Sequence changes in a minibinder against Candida glabrata COP9 signalosome complex subunit 9

Target sequence: MDSYKTQWLTSEGDERVRCELLAFGTVEDLERGTLNAQDRNVLVKLSILNYVYGKQVVTFDALLKNYAQAGIELTDNDIEMILLELCNHGIMDVSIDSVAREVKVLQLSRYRDVYCGERELLVVNPTKVITNIEIIDTLQAYSDKL

Starting binder sequence: MYEELLAVIGKLLEKIDRALDEDPELAYDAFWAIYQAIRAMFDEEDAEAILRYIRREYPRIWRRFERRRR

Computed backbone of the complex, before any changes:
Amino acid sequence: MDSYKTQWLTSEGDERVRCELLAFGTVEDLERGTLNAQDRNVLVKLSILNYVYGKQVVTFDALLKNYAQAGIELTDNDIEMILLELCNHGIMDVSIDSVAREVKVLQLSRYRDVYCGERELLVVNPTKVITNIEIIDTLQAYSDKL
Amino acid sequence: MYEELLAVIGKLLEKIDRALDEDPELAYDAFWAIYQAIRAMFDEEDAEAILRYIRREYPRIWRRFERRRR
Repeated sequence: MDSYKTQWLTSEGDERVRCELLAFGTVEDLERGTLNAQDRNVLVKLSILNYVYGKQVVTFDALLKNYAQAGIELTDNDIEMILLELCNHGIMDVSIDSVAREVKVLQLSRYRDVYCGERELLVVNPTKVITNIEIIDTLQAYSDKL
Repeated sequence: MYEELLAVIGKLLEKIDRALDEDPELAYDAFWAIYQAIRAMFDEEDAEAILRYIRREYPRIWRRFERRRR
């Protein structure tokens, strides 16, 4: 099946906005773009991938804070259910410590689409997307340390 | 784009291999960054091919990564 980025590259109008949000966006971007209820629920789940990206351990408080900044109030149980669903789909593998309220990211098998400047972003905040430049800079920083 | 990324990955893998004994925590963190970059930038089929190459050419790195990840 085609990725959201692949669909985004060839879509226009409302479909371009939809694909842009689902490929690159988080729930914060819903201020500038609109999704139906089903797609909004998908974006809520996909947003957690952005919030854990590049980290080995994250706290429930950090995750809840990210959603709250977008006006989405979740509970600890909601976070657990999102993570379990993504694990069941083979997207990630995590260890959840409900007492310590921490998540250890063990594997990230699939991720959000990476923005490489192919088209102008209409609704997604360009300072918050995961880019090829950011990925390369991170690797170069490690290379410089070693 | 992919050529630059793969060149940076290749250079970093050599540095990680040399650092495994002297700075294992930094070496592990660096390889984790490579793993995530590969998963983010390539589709599943290409990512698996690249990871198989790394397993073959850098078995010391791969064994330590697999042990710690589990």

The site on COP9 signalosome complex subunit 9 has two parts. The first two helices of the 70-residue binder lie against the target's C-terminal helix and tail, including I136, L139, Y142, S143 and L146. Its second and fourth helices meet a strand-and-loop surface around target Q56, L106, Q107 and S109. All structures and binding outcomes here are computed predictions, not assay measurements. Each mutant is made from the baseline, the best design so far, and "position" always refers to the binder.

1. The changes are I to K at position 16, A to G at 33, A to L at 40 and E to K at 44. Binder A33 rests on target Y142, I16 and A40 only graze the target, and E44 has no stable contact. Predicted binding by this mutant trails that of the baseline. Binder L40 packs against target Y53, Y111, V114 and I135, but G33 leaves target Y142. That loss, or glycine's tendency to loosen helices, may outweigh the added packing.

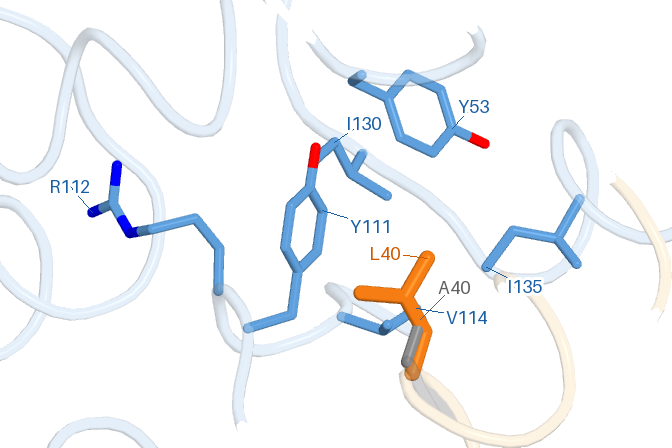
A to L at position 40, with the old side chain gray, the new one orange and target residues, including Y53, Y111, V114 and I135, blue. Only one of the repeated predictions is pictured each time, with dashes for its possible hydrogen bonds; a bond that most other predictions lack is treated as absent in the text.

2. The change is A to P at position 33, where alanine lies against target Y142. The model estimates that this greatly diminishes binding. Proline still meets that ring, but binder L26 loses target Y142 and K145. Lacking a backbone amide hydrogen, proline probably distorts the second helix.

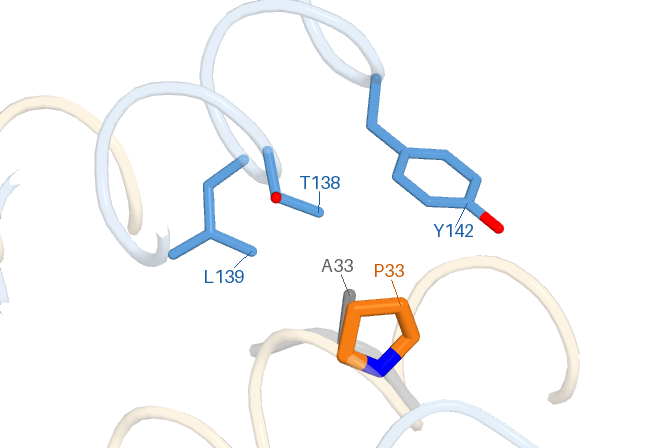
A to P at position 33, beside target T138, L139 and Y142.

3. The change is Y to H at position 35, where tyrosine packs against and hydrogen-bonds to target Q107. It probably makes little difference to predicted binding. Histidine keeps the packing without the hydrogen bond, suggesting that this bond contributes little. The baseline stays.

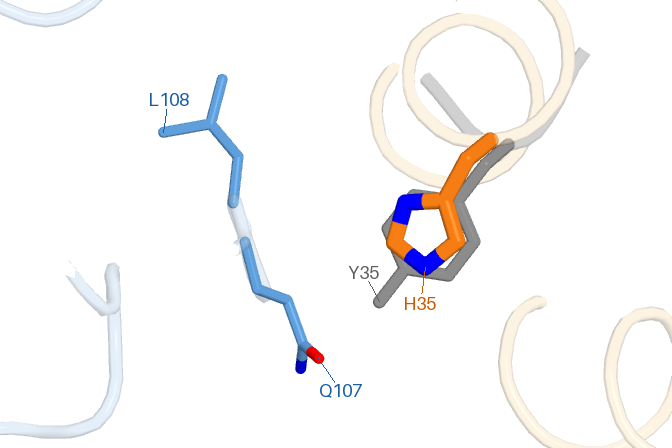
Y to H at position 35, near target Q107 and L108.

4. This mutant combines L to M at position 12, L to F at 26, Y to F at 28 and A to S at 30. Binder L12, L26 and A30 surround target Y142, while Y28 brushes target Q56. For modelled binding, the set is about neutral, and it is not kept. Binder M12 and F26 retain their partners, F28 settles on target Q56, and S30 adds target L146. These fairly conservative replacements seem to preserve the fit.

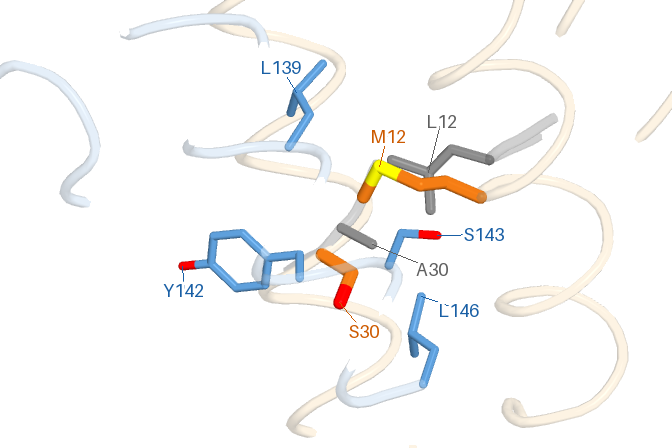
L to M at position 12 and A to S at 30, with target L139, Y142, S143 and L146.

5. The change is L to R at position 5, where leucine contacts target I136. Under this change, the interface is expected to become much weaker. Arginine still reaches that residue, but binder E4 loses it and binder M41 loses target V114. A charge is probably poorly accommodated on this hydrophobic patch.

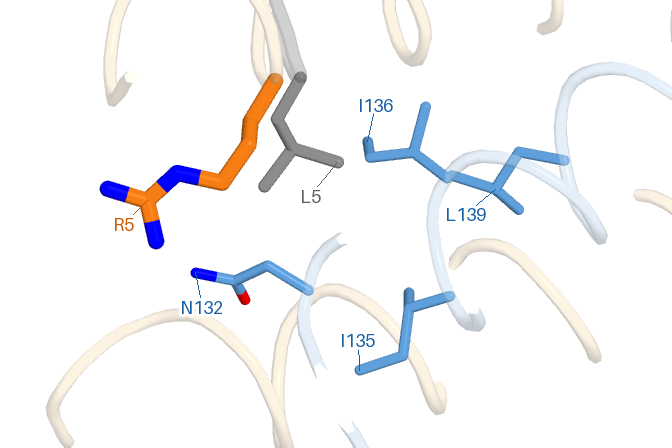
L to R at position 5, near target N132, I135, I136 and L139.

6. The changes are W to F at position 32, Y to V at 35, R to Y at 39 and E to P at 44. Binder W32 touches target Q56 and L106, Y35 bonds to target Q107, R39 meets target S109, and E44 has no lasting partner. Predicted binding surpasses that of the baseline, and all four changes are carried forward. Binder F32 contacts target Q56 and V105, V35 disengages, and Y39 lies along target Q107 to S109, hydrogen-bonding to Q107. Binder Q36 also engages target Y53 and G54. The aromatic ring at 39 may suit this strand, though no change is isolated.

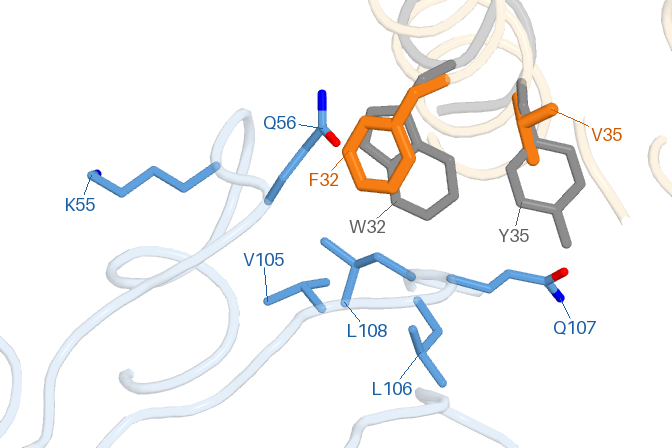
W to F at position 32 and Y to V at 35, with target Q56 and V105 to L108.

7. The changes are I to E at position 9, L to V at 12, A to G at 30 and Y to R at 39. The first three original residues cover target L139, Y142 and S143 between them, and the tyrosine spans target Q107 to S109. The model estimates that the set diminishes binding. Binder E9 and G30 keep only marginal contact, V12 loses target Y142, and R39 retains the hydrogen bond but loses target L108. Reduced nonpolar packing is a likely cause.

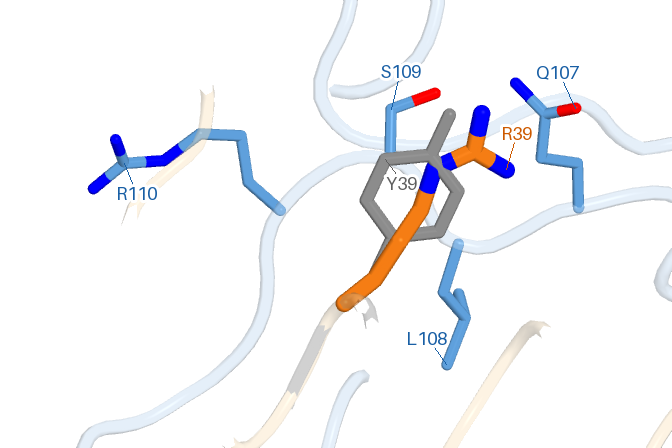
Y to R at position 39, alongside target Q107 to R110.

8. This mutant carries K to H at position 11, I to V at 16, P to G at 44 and F to I at 65. Binder K11, I16 and F65 skim target S143, L146 and L106, respectively, and P44 makes no consistent contact. The combination probably impairs predicted binding. Binder I65 is out of contact, while L5 loses target I136 and Y28 loses target Q56. The effect may be indirect, perhaps through a looser binder fold.

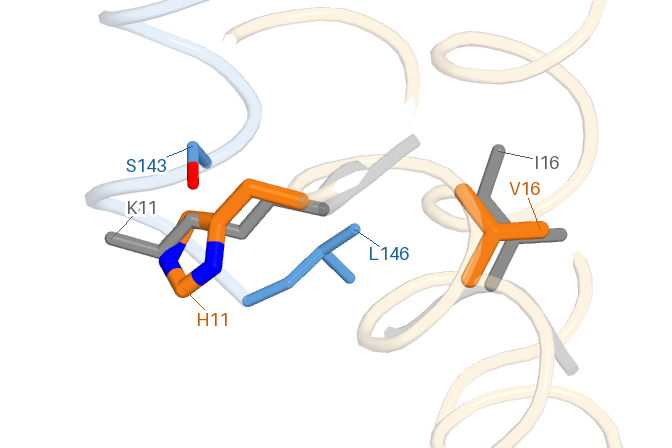
I to V at position 16 and K to H at 11, near target S143 and L146.

9. The changes are E to Y at position 4, V to E at 8, L to F at 12 and Y to N at 28. The first three original residues line the target helix from I136 to S143, and binder Y28 rests on target Q56. For computed binding, the set is strongly detrimental. Binder F12 adds target L146, but the other three replacements disengage, as do binder L5 and I9. A charge facing target L139, or extra bulk at 12, may displace the first helix.

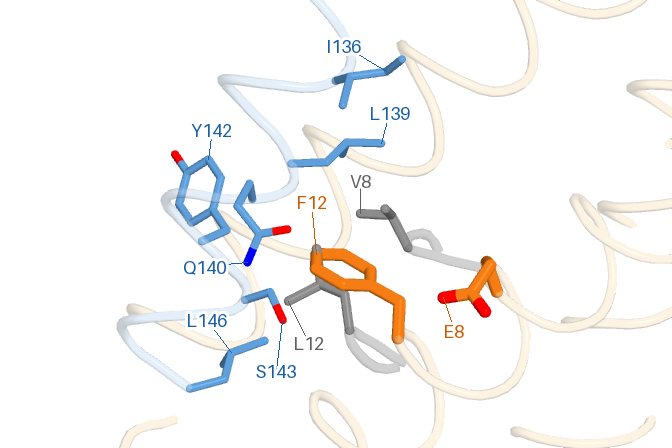
L to F at position 12 and V to E at 8, with target I136, L139, Y142 and L146.

10. The changes are A to R at position 7, E to R at 22, D to E at 23 and F to Y at 65. Of the original residues, only binder F65 reaches the target, grazing L106. The interface is predicted to become stronger, and this mutant becomes the baseline. Binder Y65 hydrogen-bonds to target Q107 and the backbone of L106, while R22 brushes target L146. The added hydroxyl is the likeliest explanation, although the other changes may contribute.

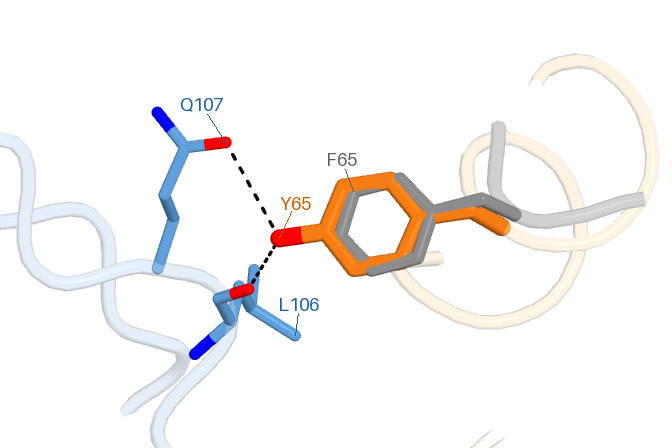
F to Y at position 65, beside target L106 and Q107.

11. This mutant combines M to G at position 1, I to A at 9, F to W at 32 and Q to N at 36. Binder M1 touches target C116 and N132, I9 meets target L139, and F32 covers target K55, Q56 and V105. Binder Q36 contacts target Y53 and L108 and bonds to the G54 backbone. Modelled binding falls behind that of the baseline. Tryptophan adds target G54, but the three shortened residues keep only faint contacts, probably because they lack the reach.

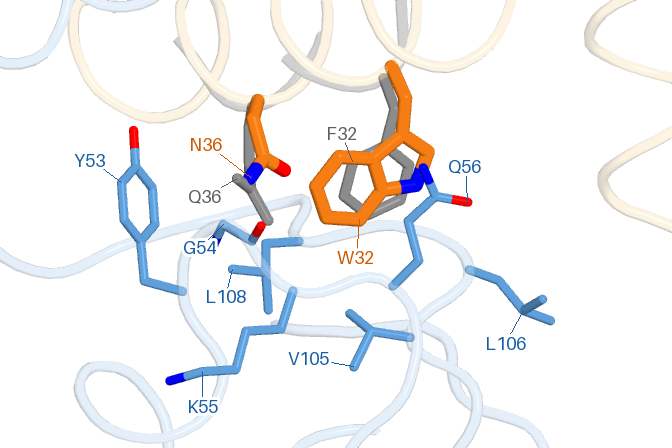
F to W at position 32 and Q to N at 36, with target Y53 to Q56, V105 and L108.

12. The change is R to E at position 69, where arginine forms a salt bridge with target D93 and lies against target L106 and Q107. The model estimates that this sharply diminishes binding. Glutamate only grazes target K104 and L106, and binder Y65 loses its bond to target Q107. The charge reversal probably turns attraction to the aspartate into repulsion.

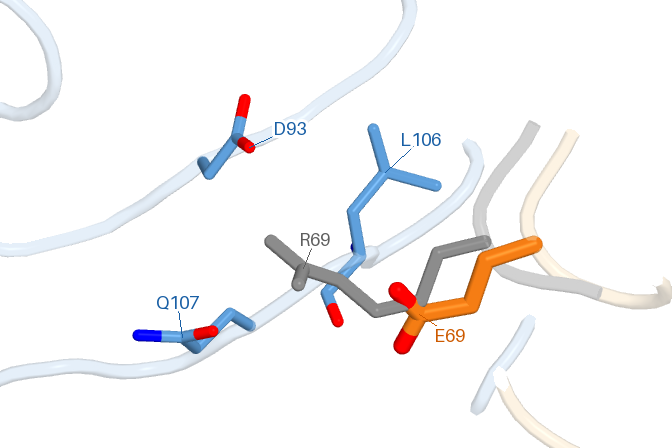
R to E at position 69, near target D93, L106 and Q107.

13. The change is Y to N at position 2, where tyrosine has no stable target contact. It probably improves predicted binding and is carried forward. Asparagine has no stable contact either, and binder M1 loses target N132, so the contacts do not explain the gain.

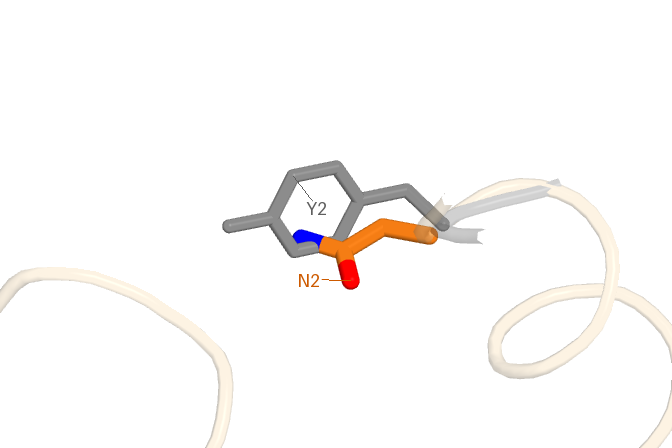
Y to N at position 2, with no target residue close enough to draw.

14. The changes are V to N at position 8, K to R at 15, D to G at 29 and Y to L at 65. Binder V8 sits on target L139, while K15 hydrogen-bonds to target S143, D29 to target Q56, and Y65 to target L106 and Q107. For predicted binding, the set is highly detrimental. Binder R15 adds a bond to target S143, but N8 leaves target L139 and the bonds from 29 and 65 vanish. Losses across both parts of the site probably dominate.

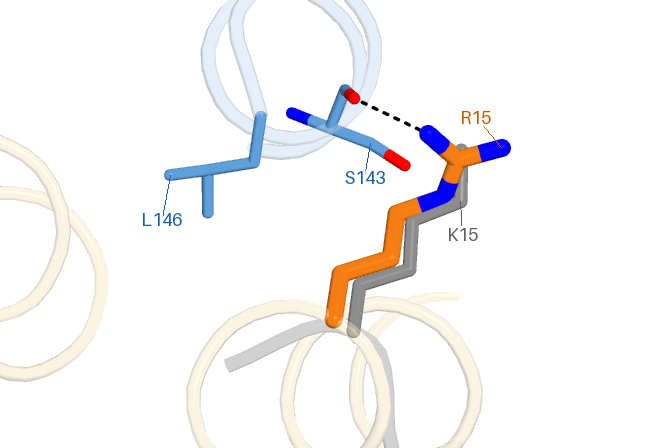
K to R at position 15, beside target S143 and L146.

15. The changes are D to G at position 29, Q to R at 36, A to F at 37 and Y to A at 39. Binder D29 and Q36 bond to target Q56 and G54, respectively, A37 makes only light contact, and Y39 covers target Q107 to S109. The interface is expected to become far weaker. Binder F37 packs among target Y53, I135, T138 and L139, but both bonds disappear and A39 merely skims the strand. These losses, or crowding by the new ring, may be responsible.

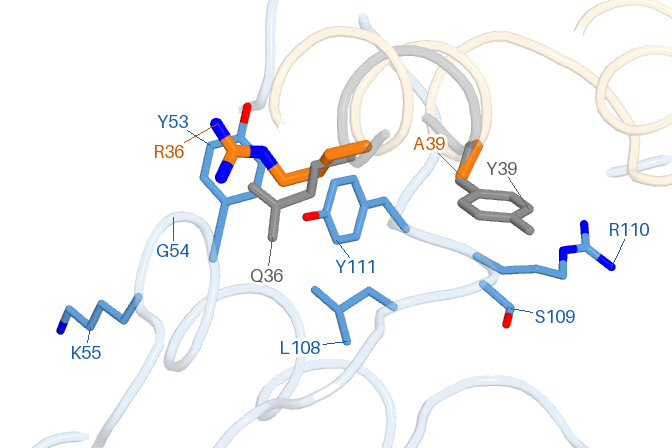
Q to R at position 36 and Y to A at 39, with target Y53, G54 and L108 to Y111.

16. This mutant carries K to F at position 15, R to K at 22, A to E at 33 and Q to R at 36. Binder K15 and Q36 bond to the target backbone at S143 and G54, R22 brushes target L146, and A33 abuts target Y142. Predicted binding trails that of the baseline by a wide margin. Both backbone bonds are lost, although binder R36 finds one to target K55. Binder E33 presses a charge against target T138 and Y142, which is probably costly too.

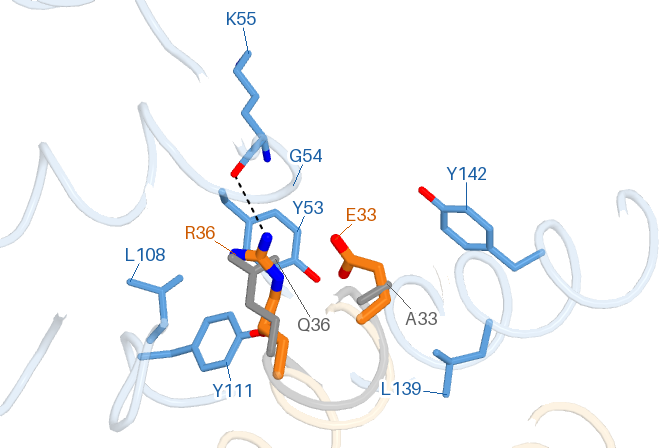
Q to R at position 36 and A to E at 33, with target Y53, G54, K55 and Y142.

17. The changes are V to N at position 8, I to M at 9, K to S at 15 and Q to K at 36. Binder V8 and I9 flank target L139, and K15 and Q36 bond to target S143 and G54. The model estimates a large drop in binding. Binder N8 disengages, M9 and K36 make slight contact, and S15 keeps only target L146. Lost hydrophobic cover and lost hydrogen bonds may both contribute.

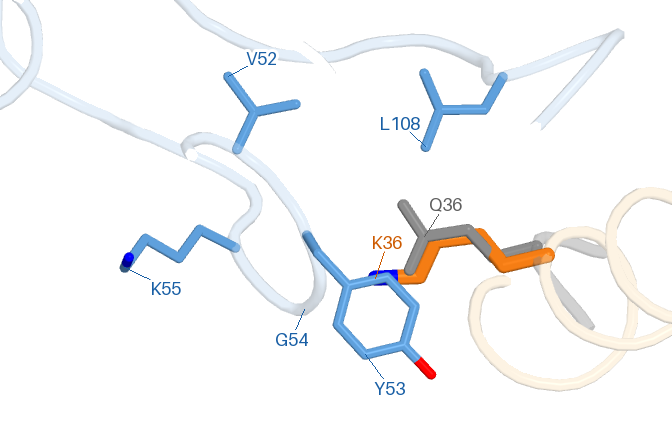
Q to K at position 36, near target Y53, G54, K55 and L108.

18. This mutant combines L to V at position 5, L to M at 26, A to V at 30 and F to Y at 32. Binder L5 touches target I136, L26 and A30 meet target Y142, and F32 covers target Q56, V105 and L106. The set is predicted to impair binding severely. Binder Y32 gains backbone bonds to target K55 and V105, yet binder M26 and D29 lose target Y142. The branched valine at 30, still against that ring, may push its neighbours away.

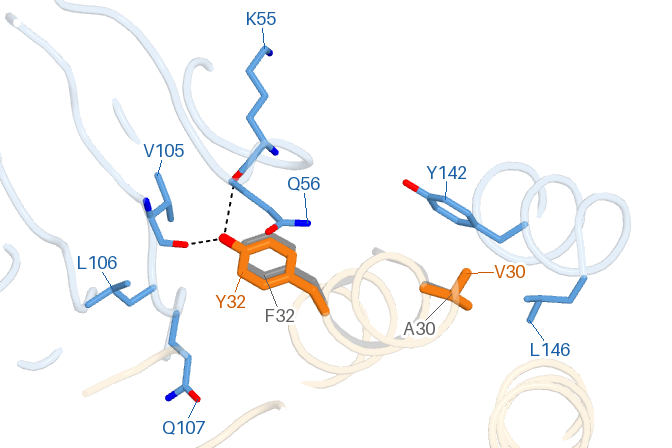
F to Y at position 32 and A to V at 30, with target K55, V105, Y142 and L146.

19. The changes are E to L at position 4, I to R at 9, Q to A at 36 and M to D at 41. Binder E4 meets target I136, I9 meets target L139, Q36 engages target Y53, G54 and L108, and M41 sits among target V114, N132 and I135. For modelled binding, the set is strongly detrimental. Binder L4 keeps its partner, but R9 and A36 scarcely reach theirs and D41 disengages. Charges replacing hydrophobic contacts probably compound the lost bond at 36.

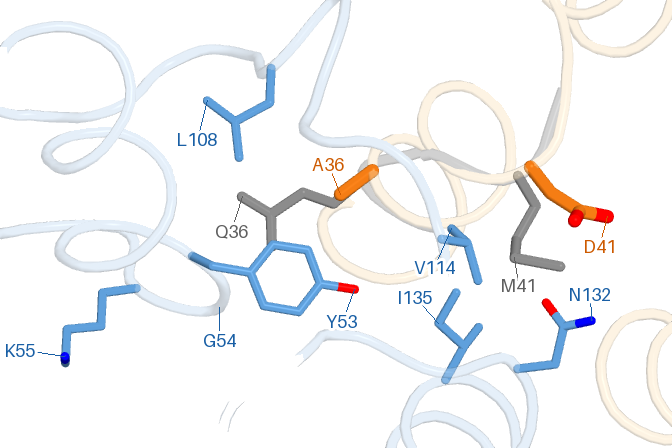
Q to A at position 36 and M to D at 41, with target Y53, G54, V114 and I135.

The best design is mutant 13, which also inherits the changes of mutants 6 and 10 and is predicted to bind far better than the starting binder, with a confidently modelled interface.

Final sequence: MNEELLRVIGKLLEKIDRALDREPELAYDAFFAIVQAIYAMFDPEDAEAILRYIRREYPRIWRRYERRRR

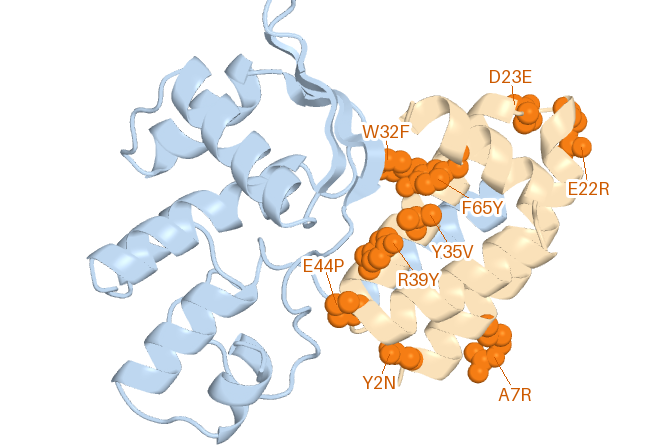
The final complex, with the target pale blue, the binder pale orange and side chains that differ from the start as orange spheres.

Against the target's C-terminal helix, the predictions favor hydrophobic side chains at binder positions 5, 8, 9, 12, 26 and 41, covering target I135, I136, L139, Y142 and L146. They favor small residues beside target Y142, namely alanine at 33 and alanine or serine at 30, and a lysine at 15 reaching the target S143 backbone.

On the strand-and-loop surface, they favor aromatic rings at positions 32 and 39 together with well-placed polar groups: aspartate at 29 for target Q56, glutamine at 36 for the target G54 backbone, tyrosine at 65 for target L106 and Q107, and arginine at 69 for target D93.

Single changes argue most clearly against arginine at 5, proline at 33 and glutamate at 69. Combined changes argue, less certainly, against polar or charged residues at 8, 9 and 41, glycine within helices, and replacing the glutamine at 36. New contacts in one place seldom make up, in these predictions, for disturbing the existing ones.